User: The target is an ester cyclase, and the binder is a nanobody. Where do they meet?

Target sequence: MDNGDLEKTYRSYIAVLNDRRLDDLDDFVHDQVVYNGEQWSRDKYRSLLAEDTRKIPDLHYEIQLLIADSTHVSCRLWFDCTPQGEFLGIDVAGRRVSFTEHVFYRFRAGRIEEVWSVIDTDGIRRQLAG

Starting nanobody: QLQLVESGGGLVQAGGSLRLSCTASGRTSKEGWFRQGPGKEREFVALIYWSSGYIYYADSVKGRFTISRDNAKNTLYLQMNSLKSEDTAVYYCAADPEKTDYSVSYYYWGKGTRVTVSS

In silico complex, binder last:
């Protein structure tokens, strides 16, 4: 077994998200997570991911760039989907948009304990403005 | 120049089944189905992402519709079971050609095939 291989762990985590197996998040996320400086329970983290898939039924997490060391993962995620209604304060209304998320994760004992995320919402607004 | 041709639409009673087909003229990176009901916006129904093999369904059709593909015929299918009157729509096949960039893109679309579910 490859000890400390966070790239493999992270790809498994993304597979869980894409397969909508959100009950399996206990394997990847601590019971408390700091998300962009805010303390969340794992249940809150799970519920927000579930809401994303309800709002965006065709949501798919595609890894464009993945860098990992023994404690951190950084990733550029690509999305190309049709959010139904409002997403991140933007009325997308079923139109197709593509955007990135740049994200850093700190792991402890193989589970996520801190996340820093930026989603390119300006890119979404520009696509919708025509 | 990806071309998509749908077939299989028609009139069916509520509770019945139909199978839609879409033949593509080239390789695709993802493909699926959208529909537009009378006076409504076009809405997502189902998609397959070929790079990962994941399949996604709209909540309104989950458990009733199944998307699948015959790779030898380059043909996408939508099996629609337990049809309801609210499934009445023009169904469009949608696909991207195989690509390597992450720019904004628009689906290539078929002309659509009409499904009418009578009560």
């Amino acid at each position: 077994m490859d000890n400390g291989d966070l790239e493999k762990t992270y790809r498994s985590y993304i597979a869980v998200l894409n397969d909508r197996r959100l009950d399996d998040l206990d394997d990847f996320v601590h019971d408390q997570v700091v998300y962009n400086g805010e303390q969340w329970s794992r249940d809150k983290y799970r519920s927000l991911l579930a809401e994303d898939t309800r709002k965006i039924p065709d949501l798919h997490y595609e890894i464009q760039l993945l860098i990992a060391d023994s404690t951190h993962v950084s990733c550029r995620l690509w999305f190309d989907c049709t959010p139904q209604g409002e997403f991140l304060g933007i009325d997308v209304a079923g139109r197709r948009v593509s955007f990135t998320e740049h994200v850093f994760y700190r792991f402890r004992a193989g589970r996520i304990e801190e996340v820093w995320s930026v989603i390119d919402t300006d890119g979404i607004r520009r696509q919708l403005a025509g | 120049q990806l071309q998509l041709v749908e077939s299989g639409g028609g009139l069916v009673q509520a509770g019945g089944s139909l199978r839609l087909s879409c033949t593509a003229s080239g390789r695709t990176s993802k493909e699926g189905w959208f529909r537009q009901g009378p006076g409504k916006e076009r809405e997502f129904v189902a998609l397959i992402y070929w790079s990962s093999g994941y399949i996604y369904y709209a909540d309104s059709v989950k458990g009733r519709f199944t998307i699948s593909r015959d790779n030898a015929k380059n043909t996408l299918y939508l099996q629609m079971n337990s049809l309801k009157s609210e499934d009445t729509a023009v169904y469009y096949c949608a696909a991207d050609p195989e690509k390597t960039d992450y720019s904004v893109s628009y689906y290539y679309w078929g002309k659509g095939t009409r499904v009418t579910v009578s009560s």

Expert: The site spans target loop residues Pro57 to His60, Thr82 and Arg96, strand residues Glu62, Gln64, Trp78 and Asp80, and helix residues Asn18 and Asp19. The nanobody covers it mostly with aromatic rings, while its Lys30 and Asp96 form salt bridges to target Asp80 and Arg96, respectively. Numbering runs sequentially along each chain, without an antibody scheme. All structures and outcomes here are computed predictions, not measurements.

User: What happens with binder valine 104 to isoleucine and tyrosine 106 to methionine?

Expert: This design is predicted to bind worse, so the start remains the template, the best design so far. Val104 only grazes target Ser98, as Tyr106 does target Arg96. The variant cannot be placed reliably, and such light contacts don't explain the loss.

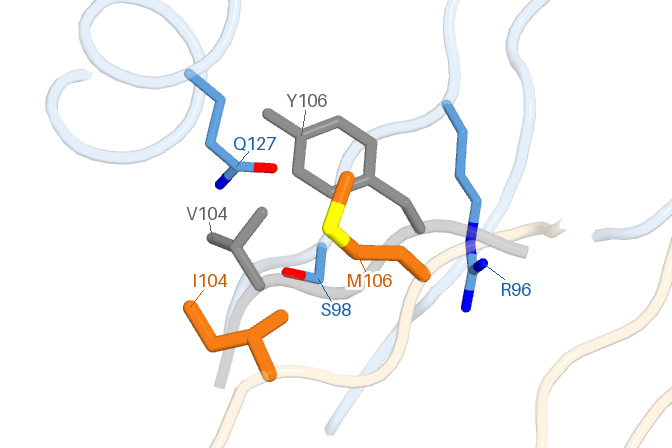
Valine 104 to isoleucine and tyrosine 106 to methionine, with old side chains gray, new ones orange, and target Arg96, Ser98 and Gln127 blue. Only one of the repeated predictions is pictured each time, with dashes for its possible hydrogen bonds; the description keeps to bonds found in a majority of the models.

User: And serine 52 to threonine with aspartate 96 to isoleucine?

Expert: Predicted binding is worse, and the template stays. Binder Ser52 brushes target His60, while binder Asp96 pairs with target Arg96, despite lying near the target's negative Asp80. No dependable pose emerges. Isoleucine cannot keep the salt bridge, a plausible cause, though neither mutation is tested alone.

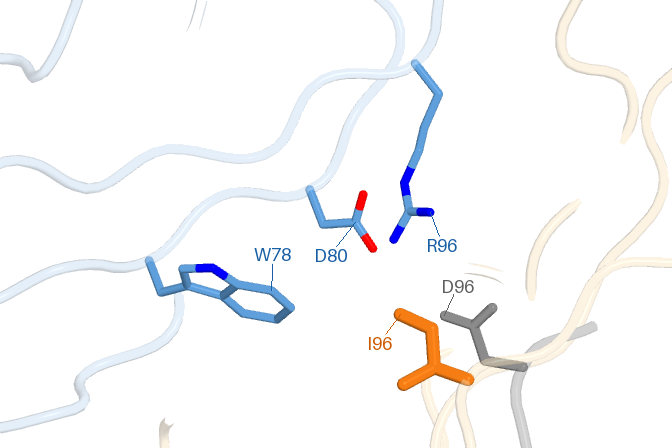
Binder aspartate 96 to isoleucine, beside target Trp78, Asp80 and Arg96.

User: What about valine 104 to proline?

Expert: It is predicted to bind better and becomes the template. Valine lightly touches target Ser98, and proline keeps that touch while just reaching target Gln127. Proline restricts the backbone, so it may help by holding the loop in a suitable shape.

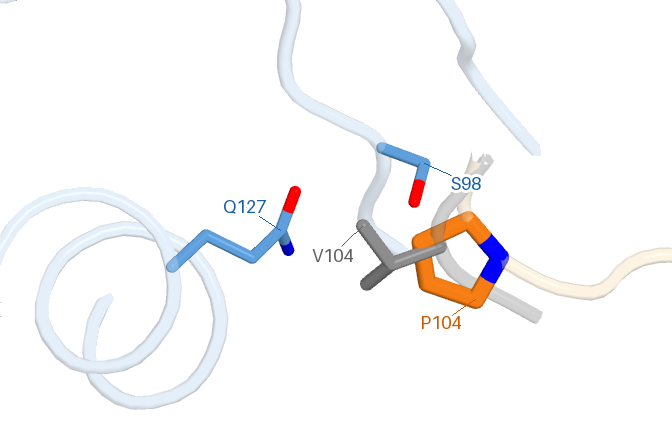
Valine 104 to proline, with target Ser98 and Gln127.

User: How do leucine 47 to valine and serine 105 to isoleucine fare?

Expert: The design is predicted to bind far worse, so both are dropped. Binder Leu47 and Ser105 have only glancing contact with target Asp58 and Arg96, respectively, and the variant has no trustworthy pose. Both replacements branch close to the backbone and might disturb its shape, but the contacts give no clear reason.

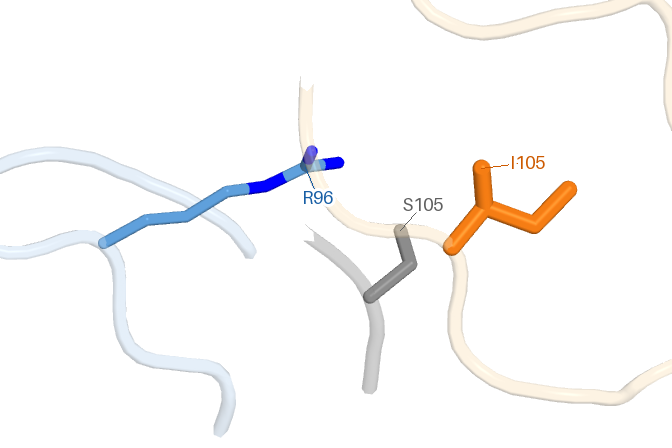
Serine 105 to isoleucine near target Arg96, with the variant overlaid on the template's pose.

User: What does tyrosine 56 to arginine do?

Expert: It makes predicted binding far worse. In the template, binder Tyr56 hydrogen-bonds to target His60 and to the backbone and side chain of target Asn18, and rests against target Arg20, Asp58 and His60. The variant's placement is uncertain. A flexible, positive side chain probably fits poorly in this ring's place beside Arg20.

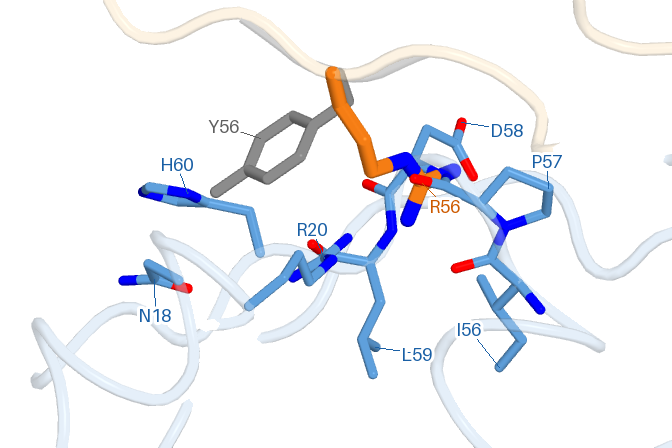
Tyrosine 56 to arginine, overlaid on the template's pose, with target Asn18, Arg20, Asp58 and His60.

User: And tyrosine 56 to phenylalanine with tyrosine 107 to arginine?

Expert: This pair is also predicted to bind far worse, with no settled pose. Phenylalanine keeps the ring but lacks the hydroxyl for hydrogen bonding. Binder Tyr107 lies against target Arg96, where an arginine would bring like charges together. Either mutation could be responsible, and both tyrosines stay.

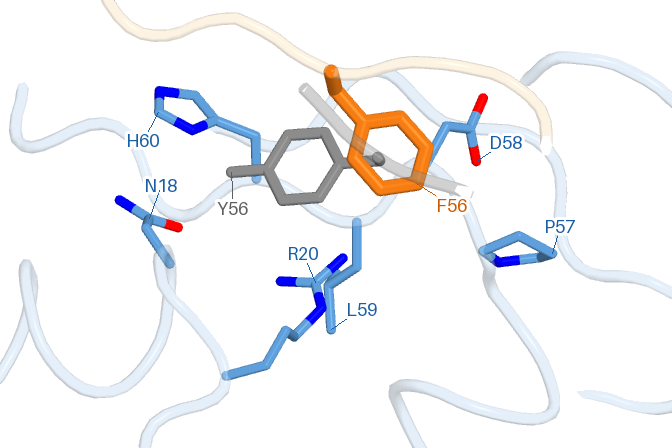
Tyrosine 56 to phenylalanine, among target Asn18, Arg20, Asp58 and His60.

User: What comes of proline 104 to asparagine and tyrosine 106 to tryptophan?

Expert: Binding is expected to be far worse, so the template holds. Pro104 skims target Ser98 and Gln127, and Tyr106 skims target Arg96. The new contacts cannot be read with confidence. A looser loop or the bulkier ring could be the cause.

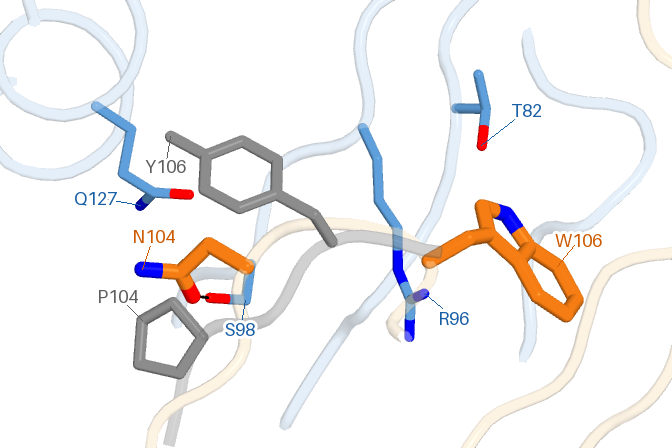
Proline 104 to asparagine and tyrosine 106 to tryptophan, with target Thr82, Arg96, Ser98 and Gln127.

User: How about aspartate 96 to tyrosine with tyrosine 107 to alanine?

Expert: That design is predicted to bind worse and is set aside. Both original residues hold target Arg96, the aspartate by charge and the tyrosine by packing. Giving up that grip plausibly hurts, although there is no reliable pose to confirm it.

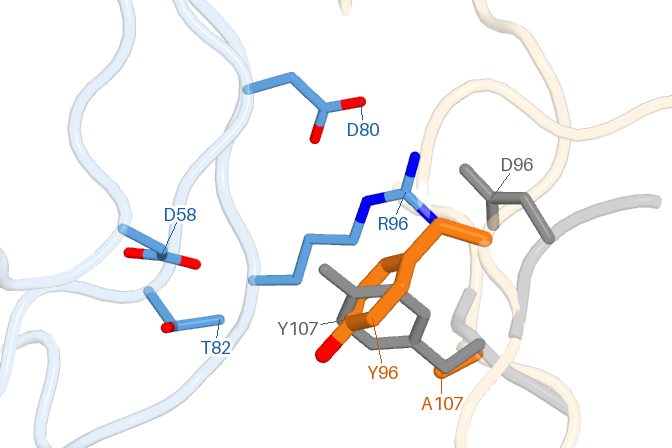
Binder aspartate 96 to tyrosine and tyrosine 107 to alanine, with target Asp58, Asp80, Thr82 and Arg96.

User: And tyrosine 56 to histidine?

Expert: Predicted binding is far worse, with no convincing placement. Histidine is aromatic and can hydrogen-bond, but it is shorter than tyrosine. Together with the arginine and phenylalanine designs, this suggests that the patch around target Asn18 and His60 needs both tyrosine's ring and the reach of its hydroxyl.

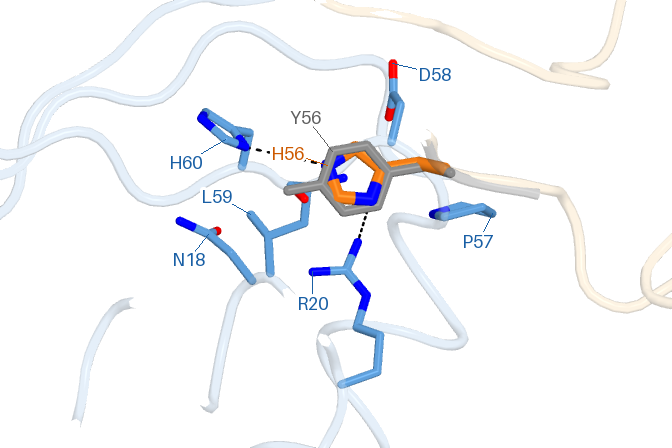
Tyrosine 56 to histidine, beside target Asn18, Arg20, Asp58 and His60.

User: What about tyrosine 54 to serine with tyrosine 106 to glutamate?

Expert: This design is predicted to bind far better, and both mutations enter the template. Tyr54 packs against target Asn18 and His60, which serine only brushes. Glu106, like the tyrosine before it, grazes target Arg96. Binder Tyr56 also loses its hydrogen bond to the Asn18 side chain, so the contacts don't explain the gain. Attraction between glutamate and Arg96 is one possibility, but neither mutation is isolated.

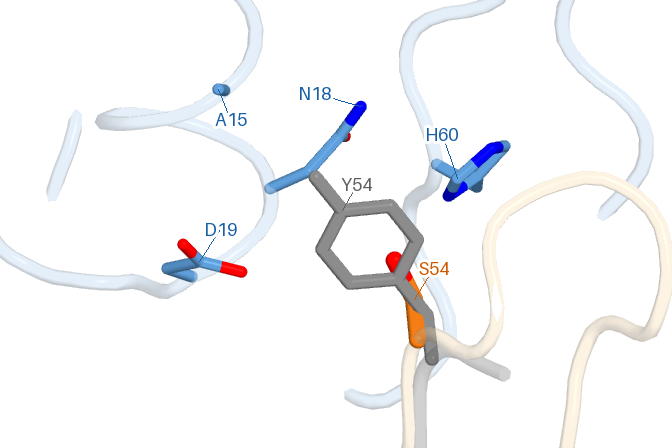
Tyrosine 54 to serine, with target Ala15, Asn18, Asp19 and His60.

User: What follows from serine 52 to threonine and glutamate 106 to leucine?

Expert: The pair is predicted to bind far worse and is not kept. Ser52 and Glu106 sit at the fringe of target His60 and Arg96, respectively, and the variant's pose is unresolved. Leucine removes a possibly useful charge, but threonine now appears in two losing designs and may share the blame.

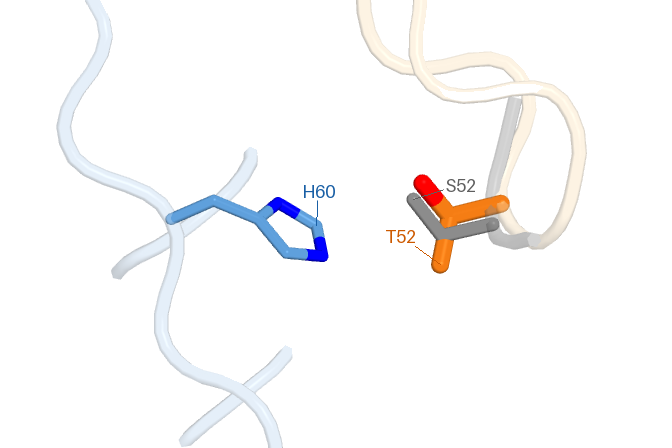
Serine 52 to threonine, next to target His60.

User: And serine 54 to tyrosine with proline 104 to serine?

Expert: Predicted binding is about the same, so the template keeps Ser54 and Pro104. Tyrosine turns a light touch into packing against target Asn18, Asp19 and His60. At 104, proline's packing against target Gln127 gives way to a serine hydrogen bond with target Asp80. A gain and a loss may be cancelling.

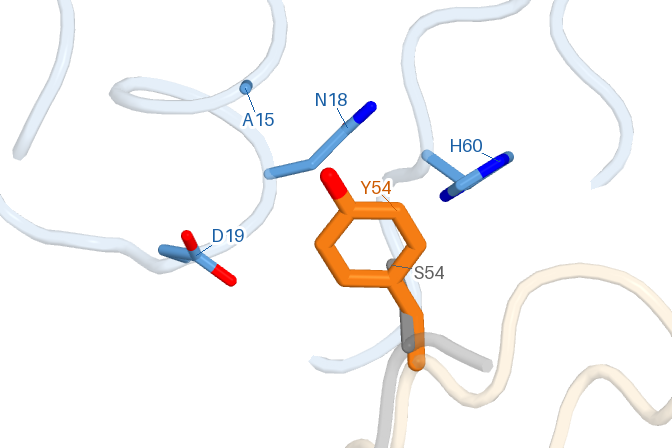
Serine 54 to tyrosine, beside target Ala15, Asn18, Asp19 and His60.

User: How does serine 51 to aspartate do with serine 54 to tyrosine?

Expert: The design is predicted to bind far better and takes over as the template. Tyr54 again lies against target Asn18, Asp19 and His60, this time with Pro104 retained. Position 51 makes no lasting target contact before or after, and binder Ser105 loses a backbone hydrogen bond to target Arg96. The added packing may help, and Asp51 may act indirectly, but their shares cannot be separated.

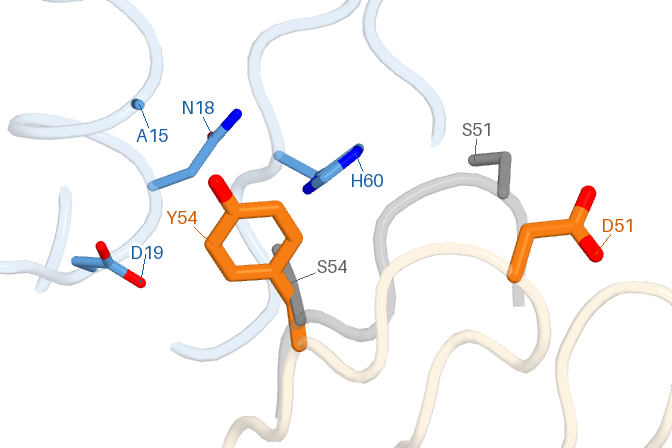
Serine 54 to tyrosine and serine 51 to aspartate, with target Ala15, Asn18, Asp19 and His60.

User: What does lysine 30 to arginine change?

Expert: Predicted binding is essentially unchanged, and lysine stays. Either residue forms a salt bridge with target Asp80, hydrogen-bonds to its backbone, and sits near the target's positive Arg96. Arginine adds packing against Asp80, and binder Ser105 gains a hydrogen bond to Arg96, without evident benefit. The shared charge seems to matter most.

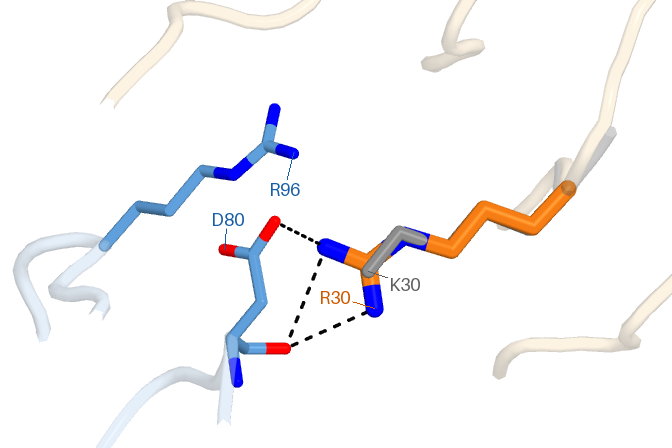
Lysine 30 to arginine, with target Asp80 and Arg96.

User: And serine 103 to glycine with proline 104 to valine?

Expert: This design is predicted to bind worse than the template. Ser103 brushes target Trp78 and Ser98, while glycine reaches only Trp78. Valine trades proline's packing against target Gln127 for faint contact with target Arg96 and Ser98. Both mutations could loosen the loop, consistent with proline's earlier advantage over valine.

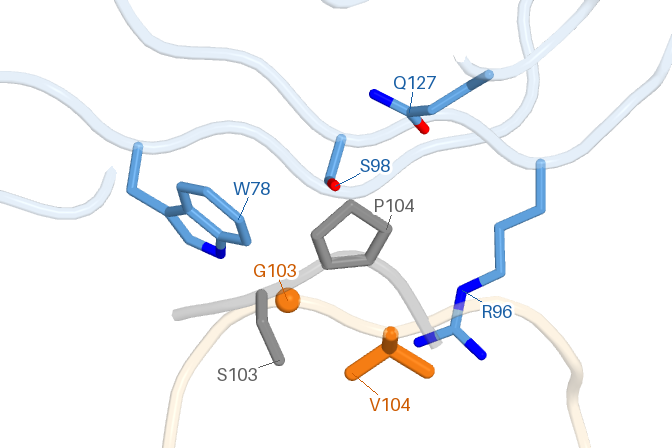
Proline 104 to valine and serine 103 to glycine, with target Trp78, Arg96, Ser98 and Gln127.

User: What about tyrosine 102 to glutamine?

Expert: Worse binding is predicted, so tyrosine remains. Tyr102 hydrogen-bonds to target Glu62 and lies against it and target Gln64 and Trp78. Glutamine makes no persistent contact, and binder Pro104 loses its packing against target Gln127. The ring probably anchors this loop on the target's strands.

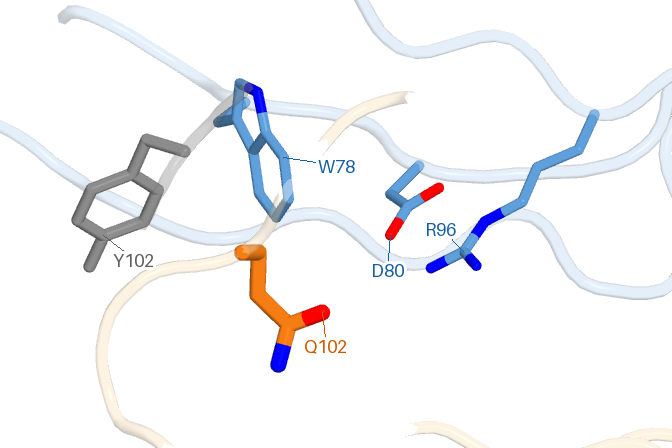
Tyrosine 102 to glutamine, with the old binder overlaid on the new pose, near target Trp78, Asp80 and Arg96.

User: Which design is best overall?

Expert: It is the one carrying serine 51 to aspartate, valine 104 to proline and tyrosine 106 to glutamate, with Tyr54 as in the start. It is predicted to bind far better than the start, and its interface is modelled with confidence.

Final nanobody: QLQLVESGGGLVQAGGSLRLSCTASGRTSKEGWFRQGPGKEREFVALIYWDSGYIYYADSVKGRFTISRDNAKNTLYLQMNSLKSEDTAVYYCAADPEKTDYSPSEYYWGKGTRVTVSS

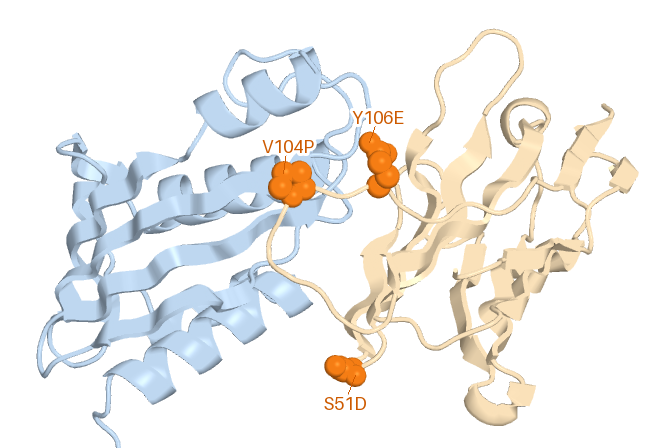
The whole final complex, with the target pale blue, the binder pale orange, and side chains that differ from the start as orange spheres.

User: So what does this target want from a binder?

Expert: The predictions favor tyrosines that both pack and hydrogen-bond: binder Tyr56 at target Asn18 and His60, and binder Tyr102 at target Glu62 and Trp78. Binder Tyr49 and Tyr54 add rings around His60, though serine is tolerated at 54. Binder Phe34 covers target Thr82 and binder Phe44 covers target Pro57 and Asp58, but positions 34, 44 and 49 are never varied.

They also favor matched charges, with lysine or arginine at binder position 30 for target Asp80, and binder Asp96, backed by Tyr107, for target Arg96. Proline suits binder position 104. The binder's acidic Asp51 and Glu106 belong to the best design, though neither is tested alone.

Above all, the predictions argue against replacing Tyr56, and they also disfavor losing the ring at 102. On the less certain evidence of paired mutations, avoid stripping target Arg96 of its partners, loosening the binder loop at 103 and 104, or placing side chains that branch near the backbone at binder positions 47, 52 and 105.